# Substitutions in a minibinder against a MADF domain-containing protein

The target was a MADF domain-containing protein from Obtectomera, possibly a single domain of it.

Target sequence: MWSNARELEFLEAYQRESILWNPKDARYKDKQLVHDAWLRISSDLDIPVEELKKKRDSLLATYRNHRRKVRLSLQSGAGAGSVYKPFWFAYDCMNSFLHDAVTSRKTLNTDTQVTKYLFPYMKPLI

Starting binder sequence: MSVDEILNRVLALIKEFRETYNDPEIDDILEDYAFRLFMTDDDEEIVKIGVRALKYMNEQKKKKQ

Backbone model:
């Protein structure tokens, strides 16, 4: 079902619908316009909206993982030749339009601090 | 456990919750939380959004009991 070429085709369509991913768009989160945007992508690709949303989530998760590795490699004091370079077909495409939409970063403590603050709220749901 | 592993665990809980209850209003809210978590590189923001999402799910779970 999903080849690399089809995933890039989806990303190009997704990019054209900025209301789906750009919080700086004045129309961002307008429910009717968001609904209409998904229907346009669904019609163009001949894929149901539910499946497109699952693919969007999968691609965003992978993009975030690569983005984090790049960021951590820069923080570790790696020289230019040692900076992590994502080896993923969709990274350059997704980064081309999502890099400015990512929430600005602020350095906090390590994984232990994130775990400490989140785990009490996770436990009742497990 | 890394930040990525914890974040992936929170996202998995969101997915499981949506599949369990299949409620459109809940799904809209959790979809937005998941998107915001995908789109942040800031550990402080991860905690803030994650806590809000987890609290929301705990609250909804209590209502359905």
């Amino acid at each position: 079902m999903w080849s690399n070429a089809r995933e890039l085709e989806f990303l190009e369509a997704y990019q054209r619908e900025s209301i789906l991913w750009n919080p700086k768009d004045a129309r961002y989160k307008d429910k009717q316009l968001v609904h209409d945007a998904w229907l346009r992508i669904s019609s163009d690709l001949d894929i149901p909206v539910e499946e497109l949303k699952k693919k969007r989530d999968s691609l965003l998760a992978t993009y975030r993982n690569h983005r984090r590795k790049v960021r951590l490699s820069l923080q570790s004091g790696a020289g230019a030749g040692s900076v992590y370079k994502p080896f993923w077909f969709a990274y350059d495409c997704m980064n081309s339009f999502l890099h400015d939409a990512v929430t600005s970063r602020k350095t906090l403590n390590t994984d232990t601090q994130v775990t400490k603050y989140l785990f009490p709220y996770m436990k009742p749901l497990i | 456990m890394s930040v990525d592993e914890i974040l992936n665990r929170v996202l998995a809980l969101i997915k499981e919750f949506r599949e369990t209850y299949n409620d459109p209003e809940i799904d809209d809210i959790l979809e937005d939380y998941a998107f915001r978590l995908f789109m942040t590189d800031d550990d402080e923001e991860i905690v803030k959004i994650g806590v809000r999402a987890l609290k929301y799910m705990n609250e909804q779970k209590k209502k359905k009991q």

All structures and binding changes described here were computed by a predictive model, and none was measured.

## 1. Asp4→Lys

Asp4→Lys, in the binder's first helix, was predicted to be severely damaging relative to the starting design. Asp4 had formed salt bridges with target Arg64 and Arg68, whereas lysine found no stable partner, and nearby backbone hydrogen bonds rearranged. The charge reversal probably replaced attraction with repulsion. The starting design remained the running best.

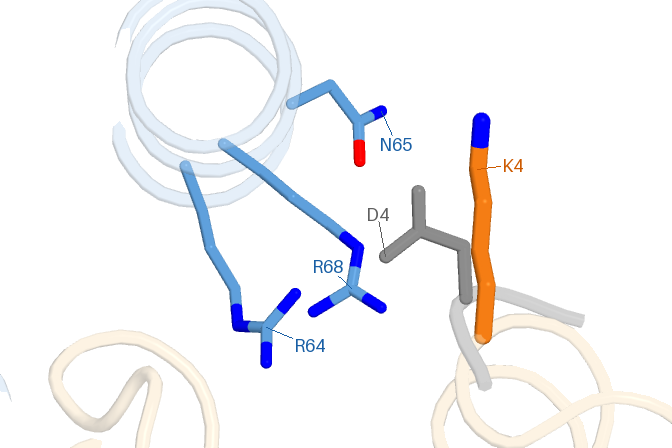
Asp4→Lys beside target Arg64, Asn65 and Arg68, with the old side chain in gray, the new one in orange and target residues in blue. Dashes in these pictures mark polar contacts in a single prediction; only those that persist from model to model count as bonds in the text.

## 2. Phe38→Tyr

With Phe38→Tyr in the second helix, the modelled interface improved. Both rings lay against target Asp57, Leu60 and Ala61, and both residues hydrogen-bonded through their backbone to target Arg67. Elsewhere, binder Leu54 gained contact with target Leu118. A hydroxyl may suit this partly polar surface, but it made no identified bond that would explain the gain. This mutant became the running best.

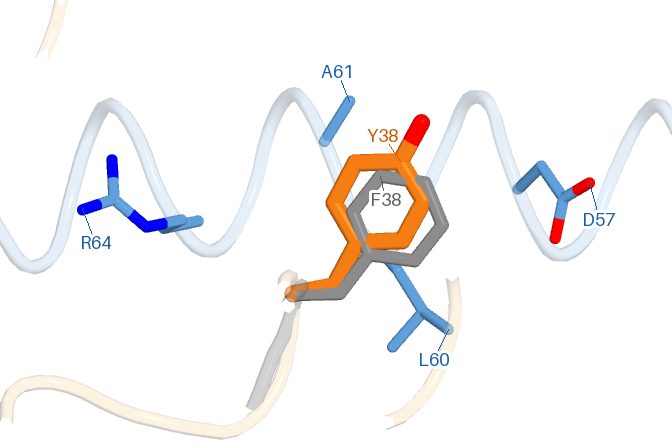
Phe38→Tyr with target Asp57, Leu60, Ala61 and Arg64.

## 3. Asp4→Glu

Asp4→Glu was expected to enhance affinity over the running best. Glutamate preserved the salt bridges with target Arg64 and Arg68, and its extra methylene may have let it reach them more comfortably. An unfavorable approach of binder Arg36 to target Lys29 also disappeared, while third-helix contacts shifted. The mutant, carrying Glu4 and Tyr38, became the running best.

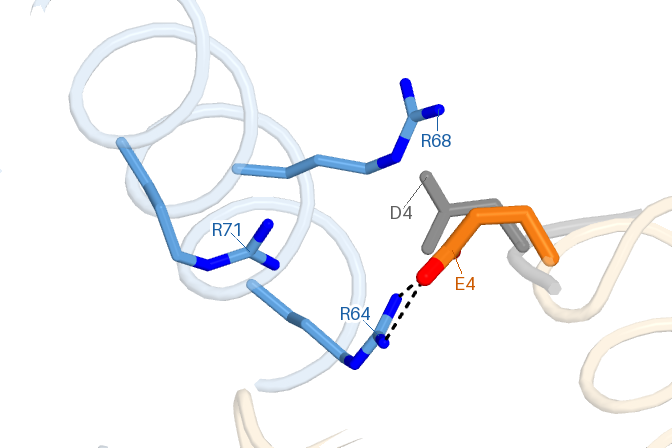
Asp4→Glu with target Arg64, Arg68 and Arg71.

## 4. Asp41→Ser

Predicted affinity fell sharply with Asp41→Ser, in the loop after the second helix. Asp41 had formed a salt bridge with target Arg67, rested against Arg71 and shared a backbone hydrogen bond with Thr103. The mutant could not be placed reliably on the target, so its contacts were unknown. Neutral serine presumably could not anchor the loop beside these arginines, and it was rejected.

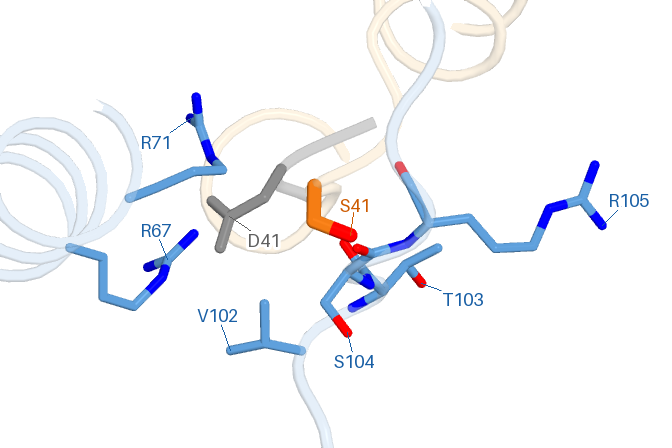
Asp41→Ser, laid onto the earlier design's pose, with target Arg67, Arg71, Val102, Thr103, Ser104 and Arg105.

## 5. Leu7→Met

Leu7→Met, in the first helix, was predicted to be tolerated. Methionine lay against target Arg64 as leucine had, suggesting that either nonpolar chain could cover the arginine's hydrocarbon stem. With no clear gain, Leu7 stayed.

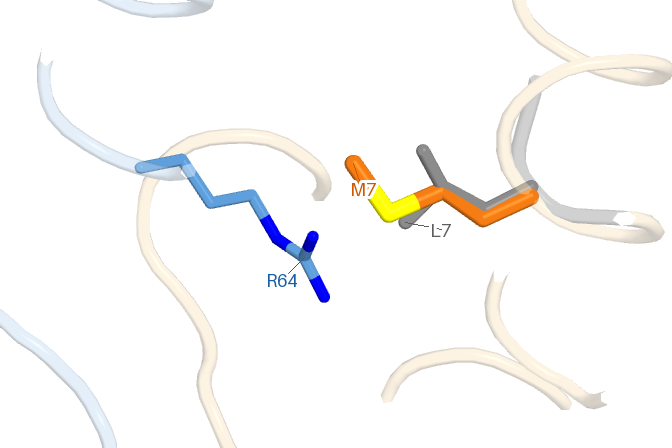
Leu7→Met with target Arg64.

## 6. Val51→Gly

Val51→Gly, in the third helix, left predicted affinity essentially unchanged. Valine had touched target Leu118 and Tyr121, whereas glycine only grazed Leu118. Binder Val3 gained contact with target Asp111, including a backbone hydrogen bond. Either this compensated or the valine's packing contributed little. The running best kept Val51.

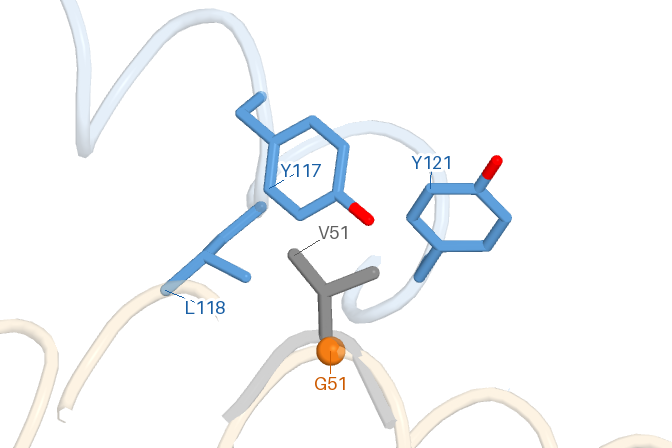
Val51→Gly with target Tyr117, Leu118 and Tyr121.

## 7. Leu13→Asn

The predicted effect of Leu13→Asn, in the first helix, was neutral. Asparagine still met target Leu125, although binder Ile6 and Asn58 lost some contacts. Touching Leu125 from here apparently did not require a hydrophobic side chain. The substitution was not adopted.

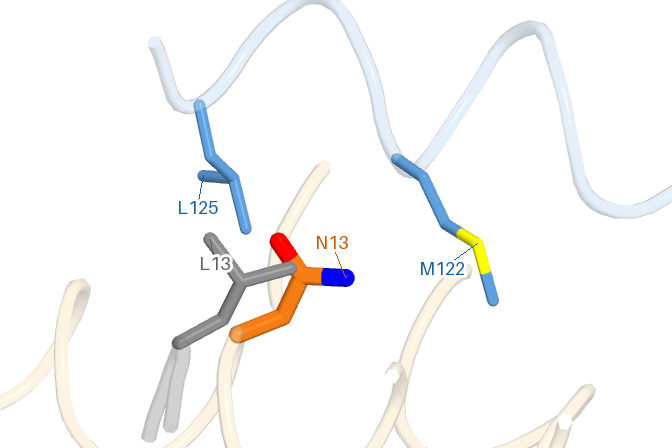
Leu13→Asn with target Met122 and Leu125.

## 8. Tyr38→Asp

The modelled interface deteriorated greatly with Tyr38→Asp. Aspartate kept the contact with target Leu60 and the backbone bond to Arg67, and even formed a salt bridge with Arg64, but it no longer reached Asp57 or Ala61. The new ion pair seemingly could not replace a broad aromatic surface, and a negative charge near target Asp57 may have added to the cost. Tyr38 was retained.

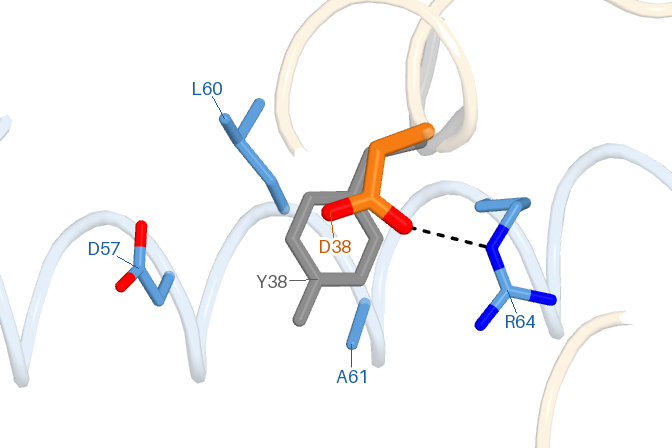
Tyr38→Asp with target Asp57, Leu60, Ala61 and Arg64.

## 9. Leu13→His

Leu13→His made little difference to predicted affinity. Histidine took over leucine's contact with target Leu125, while binder Ile6, Met57 and Asn58 lost interactions. As with asparagine, a polar group appeared acceptable here. The running best was unchanged.

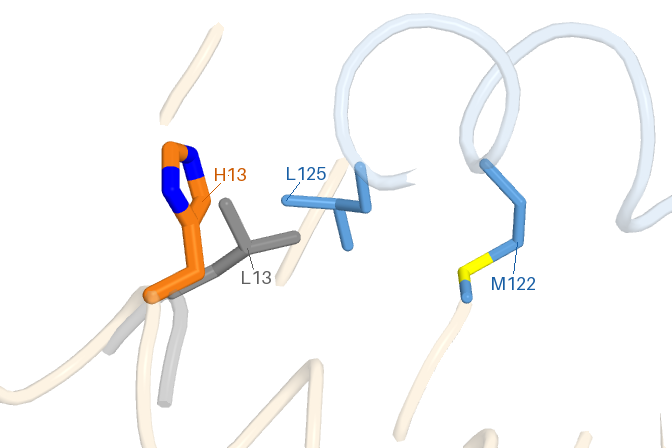
Leu13→His with target Met122 and Leu125.

## 10. Asn58→His

Asn58→His, late in the third helix, was predicted to be tolerated. Asparagine had hydrogen-bonded to the backbone of target Tyr121 and rested against Pro124 and Leu125; histidine merely brushed Pro124. Those interactions therefore seemed dispensable, but histidine offered no advantage and was not kept.

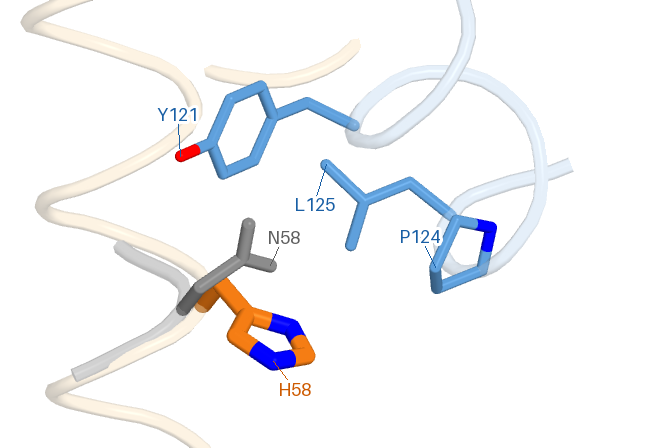
Asn58→His with target Tyr121, Pro124 and Leu125.

## 11. Glu31→Gln

Glu31→Gln, in the second helix, was expected to reduce affinity. Glutamate had formed salt bridges with target Lys53 and Arg56, whereas glutamine simply lay against Arg56. Binder Tyr38 also lost contact with target Asp57, which gained a salt bridge with binder Arg18. Because glutamine is nearly the same size as glutamate, the missing charge was the likely cause. Glu31 stayed.

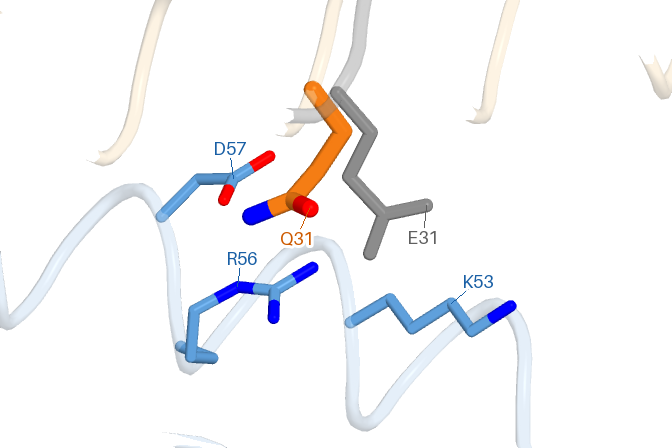
Glu31→Gln with target Lys53, Arg56 and Asp57.

## 12. Met1→Gln

At the binder's amino terminus, Met1→Gln had a negligible predicted effect. Both residues hydrogen-bonded to target Thr115 through their own backbone, an interaction needing no particular side chain. The running best kept methionine.

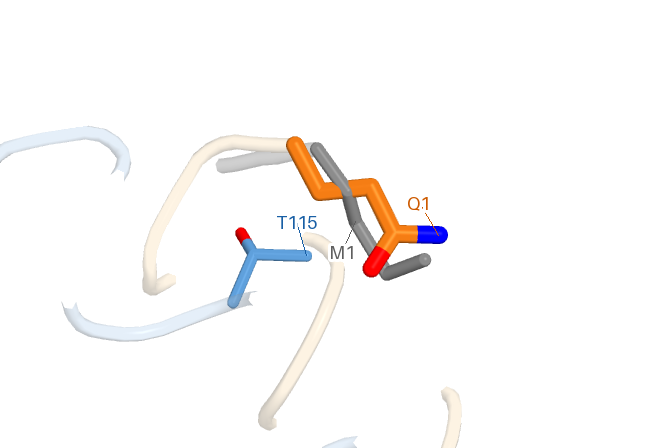
Met1→Gln with target Thr115.

## 13. Ile6→Leu

With Ile6→Leu in the first helix, the modelled interface neither improved nor deteriorated appreciably. Isoleucine had touched target Val114, Thr115 and Leu118; leucine reached only Leu118, which lost contact with binder Val51. Exact shape appeared unimportant on this largely nonpolar surface. Ile6 was retained.

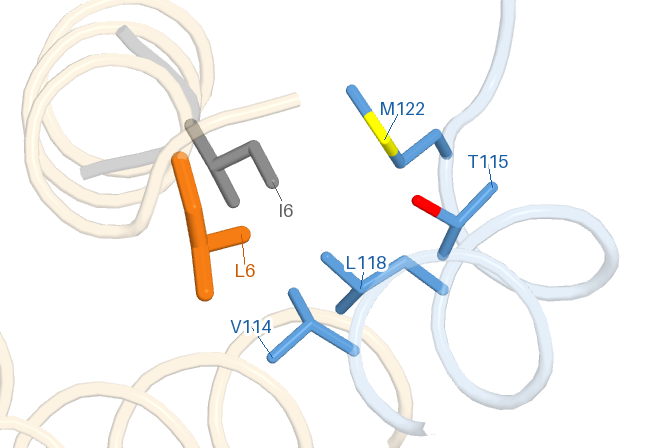
Ile6→Leu with target Val114, Thr115, Leu118 and Met122.

## 14. Leu13→Tyr

Predicted affinity held steady with Leu13→Tyr. The larger ring met target Leu125, as leucine had, and found no further partner, while neighboring contacts shifted. Together with the asparagine and histidine mutants, this suggested a position indifferent to both size and polarity. Leu13 remained.

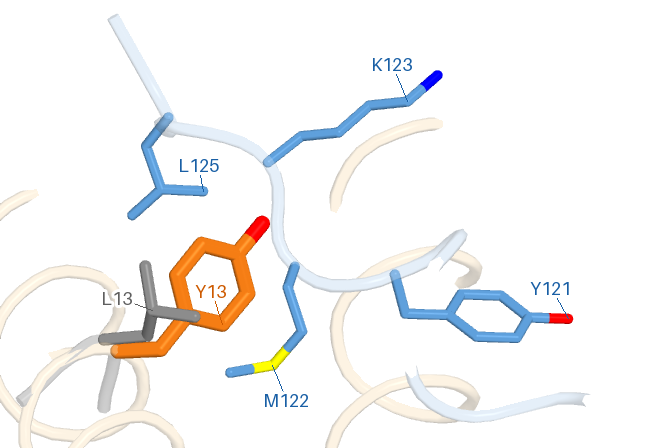
Leu13→Tyr with target Tyr121, Met122, Lys123 and Leu125.

## 15. Asn58→Leu

Asn58→Leu was predicted to be neutral. Leucine preserved the packing against target Pro124 and Leu125, but its side chain could not hydrogen-bond to the Tyr121 backbone. As with histidine, losing that bond seemed to cost little. The substitution was not carried forward.

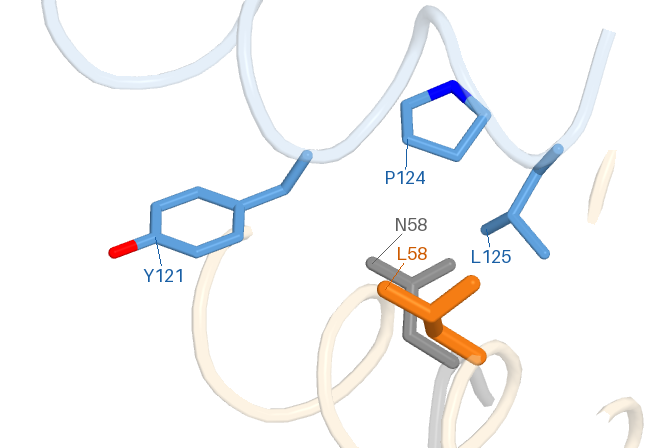
Asn58→Leu with target Tyr121, Pro124 and Leu125.

## 16. Asp41→Glu

For Asp41→Glu, the predicted effect was strongly negative. Glutamate kept the salt bridge with target Arg67, added another with Arg71 and touched Val102. However, its backbone hydrogen bond with target Thr103 was lost, as were the bond from the binder's Tyr38 backbone to target Arg67 and the contact of binder Glu31 with target Arg56. The longer side chain probably displaced the loop. Taken with the serine mutant, this suggested that position 41 needed both aspartate's charge and its short reach, so Asp41 stayed.

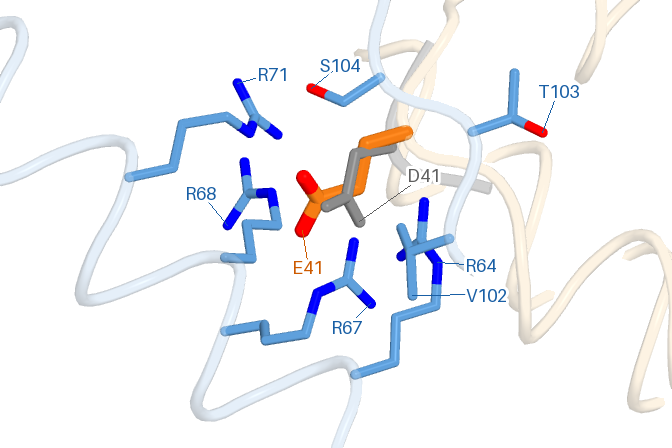
Asp41→Glu with target Arg64, Arg67, Arg68, Arg71, Val102, Thr103 and Ser104.

## The final design

The best design overall combined Phe38→Tyr and Asp4→Glu. Its predicted affinity was far above that of the starting design, and its interface was modelled with confidence.

Final binder sequence: MSVEEILNRVLALIKEFRETYNDPEIDDILEDYAFRLYMTDDDEEIVKIGVRALKYMNEQKKKKQ

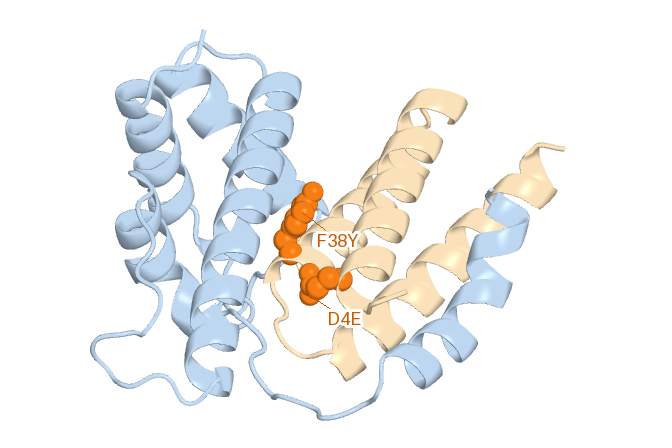
The final complex, with the target in pale blue, the binder in pale orange and the side chains that differ from the start as orange spheres.

## What the predictions favored

The predictions favored acidic binder residues facing the target's basic side chains: glutamate at position 4 for Arg64 and Arg68, glutamate at 31 for Lys53 and Arg56, and aspartate at 41 for Arg67. Position 38 favored an aromatic ring over target Asp57, Leu60 and Ala61, with tyrosine ahead of phenylalanine. Binder Phe35 and Met39 also covered hydrophobic target residues, but their importance was untested. Positions 1, 6, 7, 13, 51 and 58 accepted the substitutions tried without predicted benefit.

The changes to avoid were a positive charge at 4, loss of charge at 31 or 41, a small acid in place of the ring at 38, and a longer acid at 41. In these models, an added salt bridge did not make up for lost aromatic packing or backbone hydrogen bonds.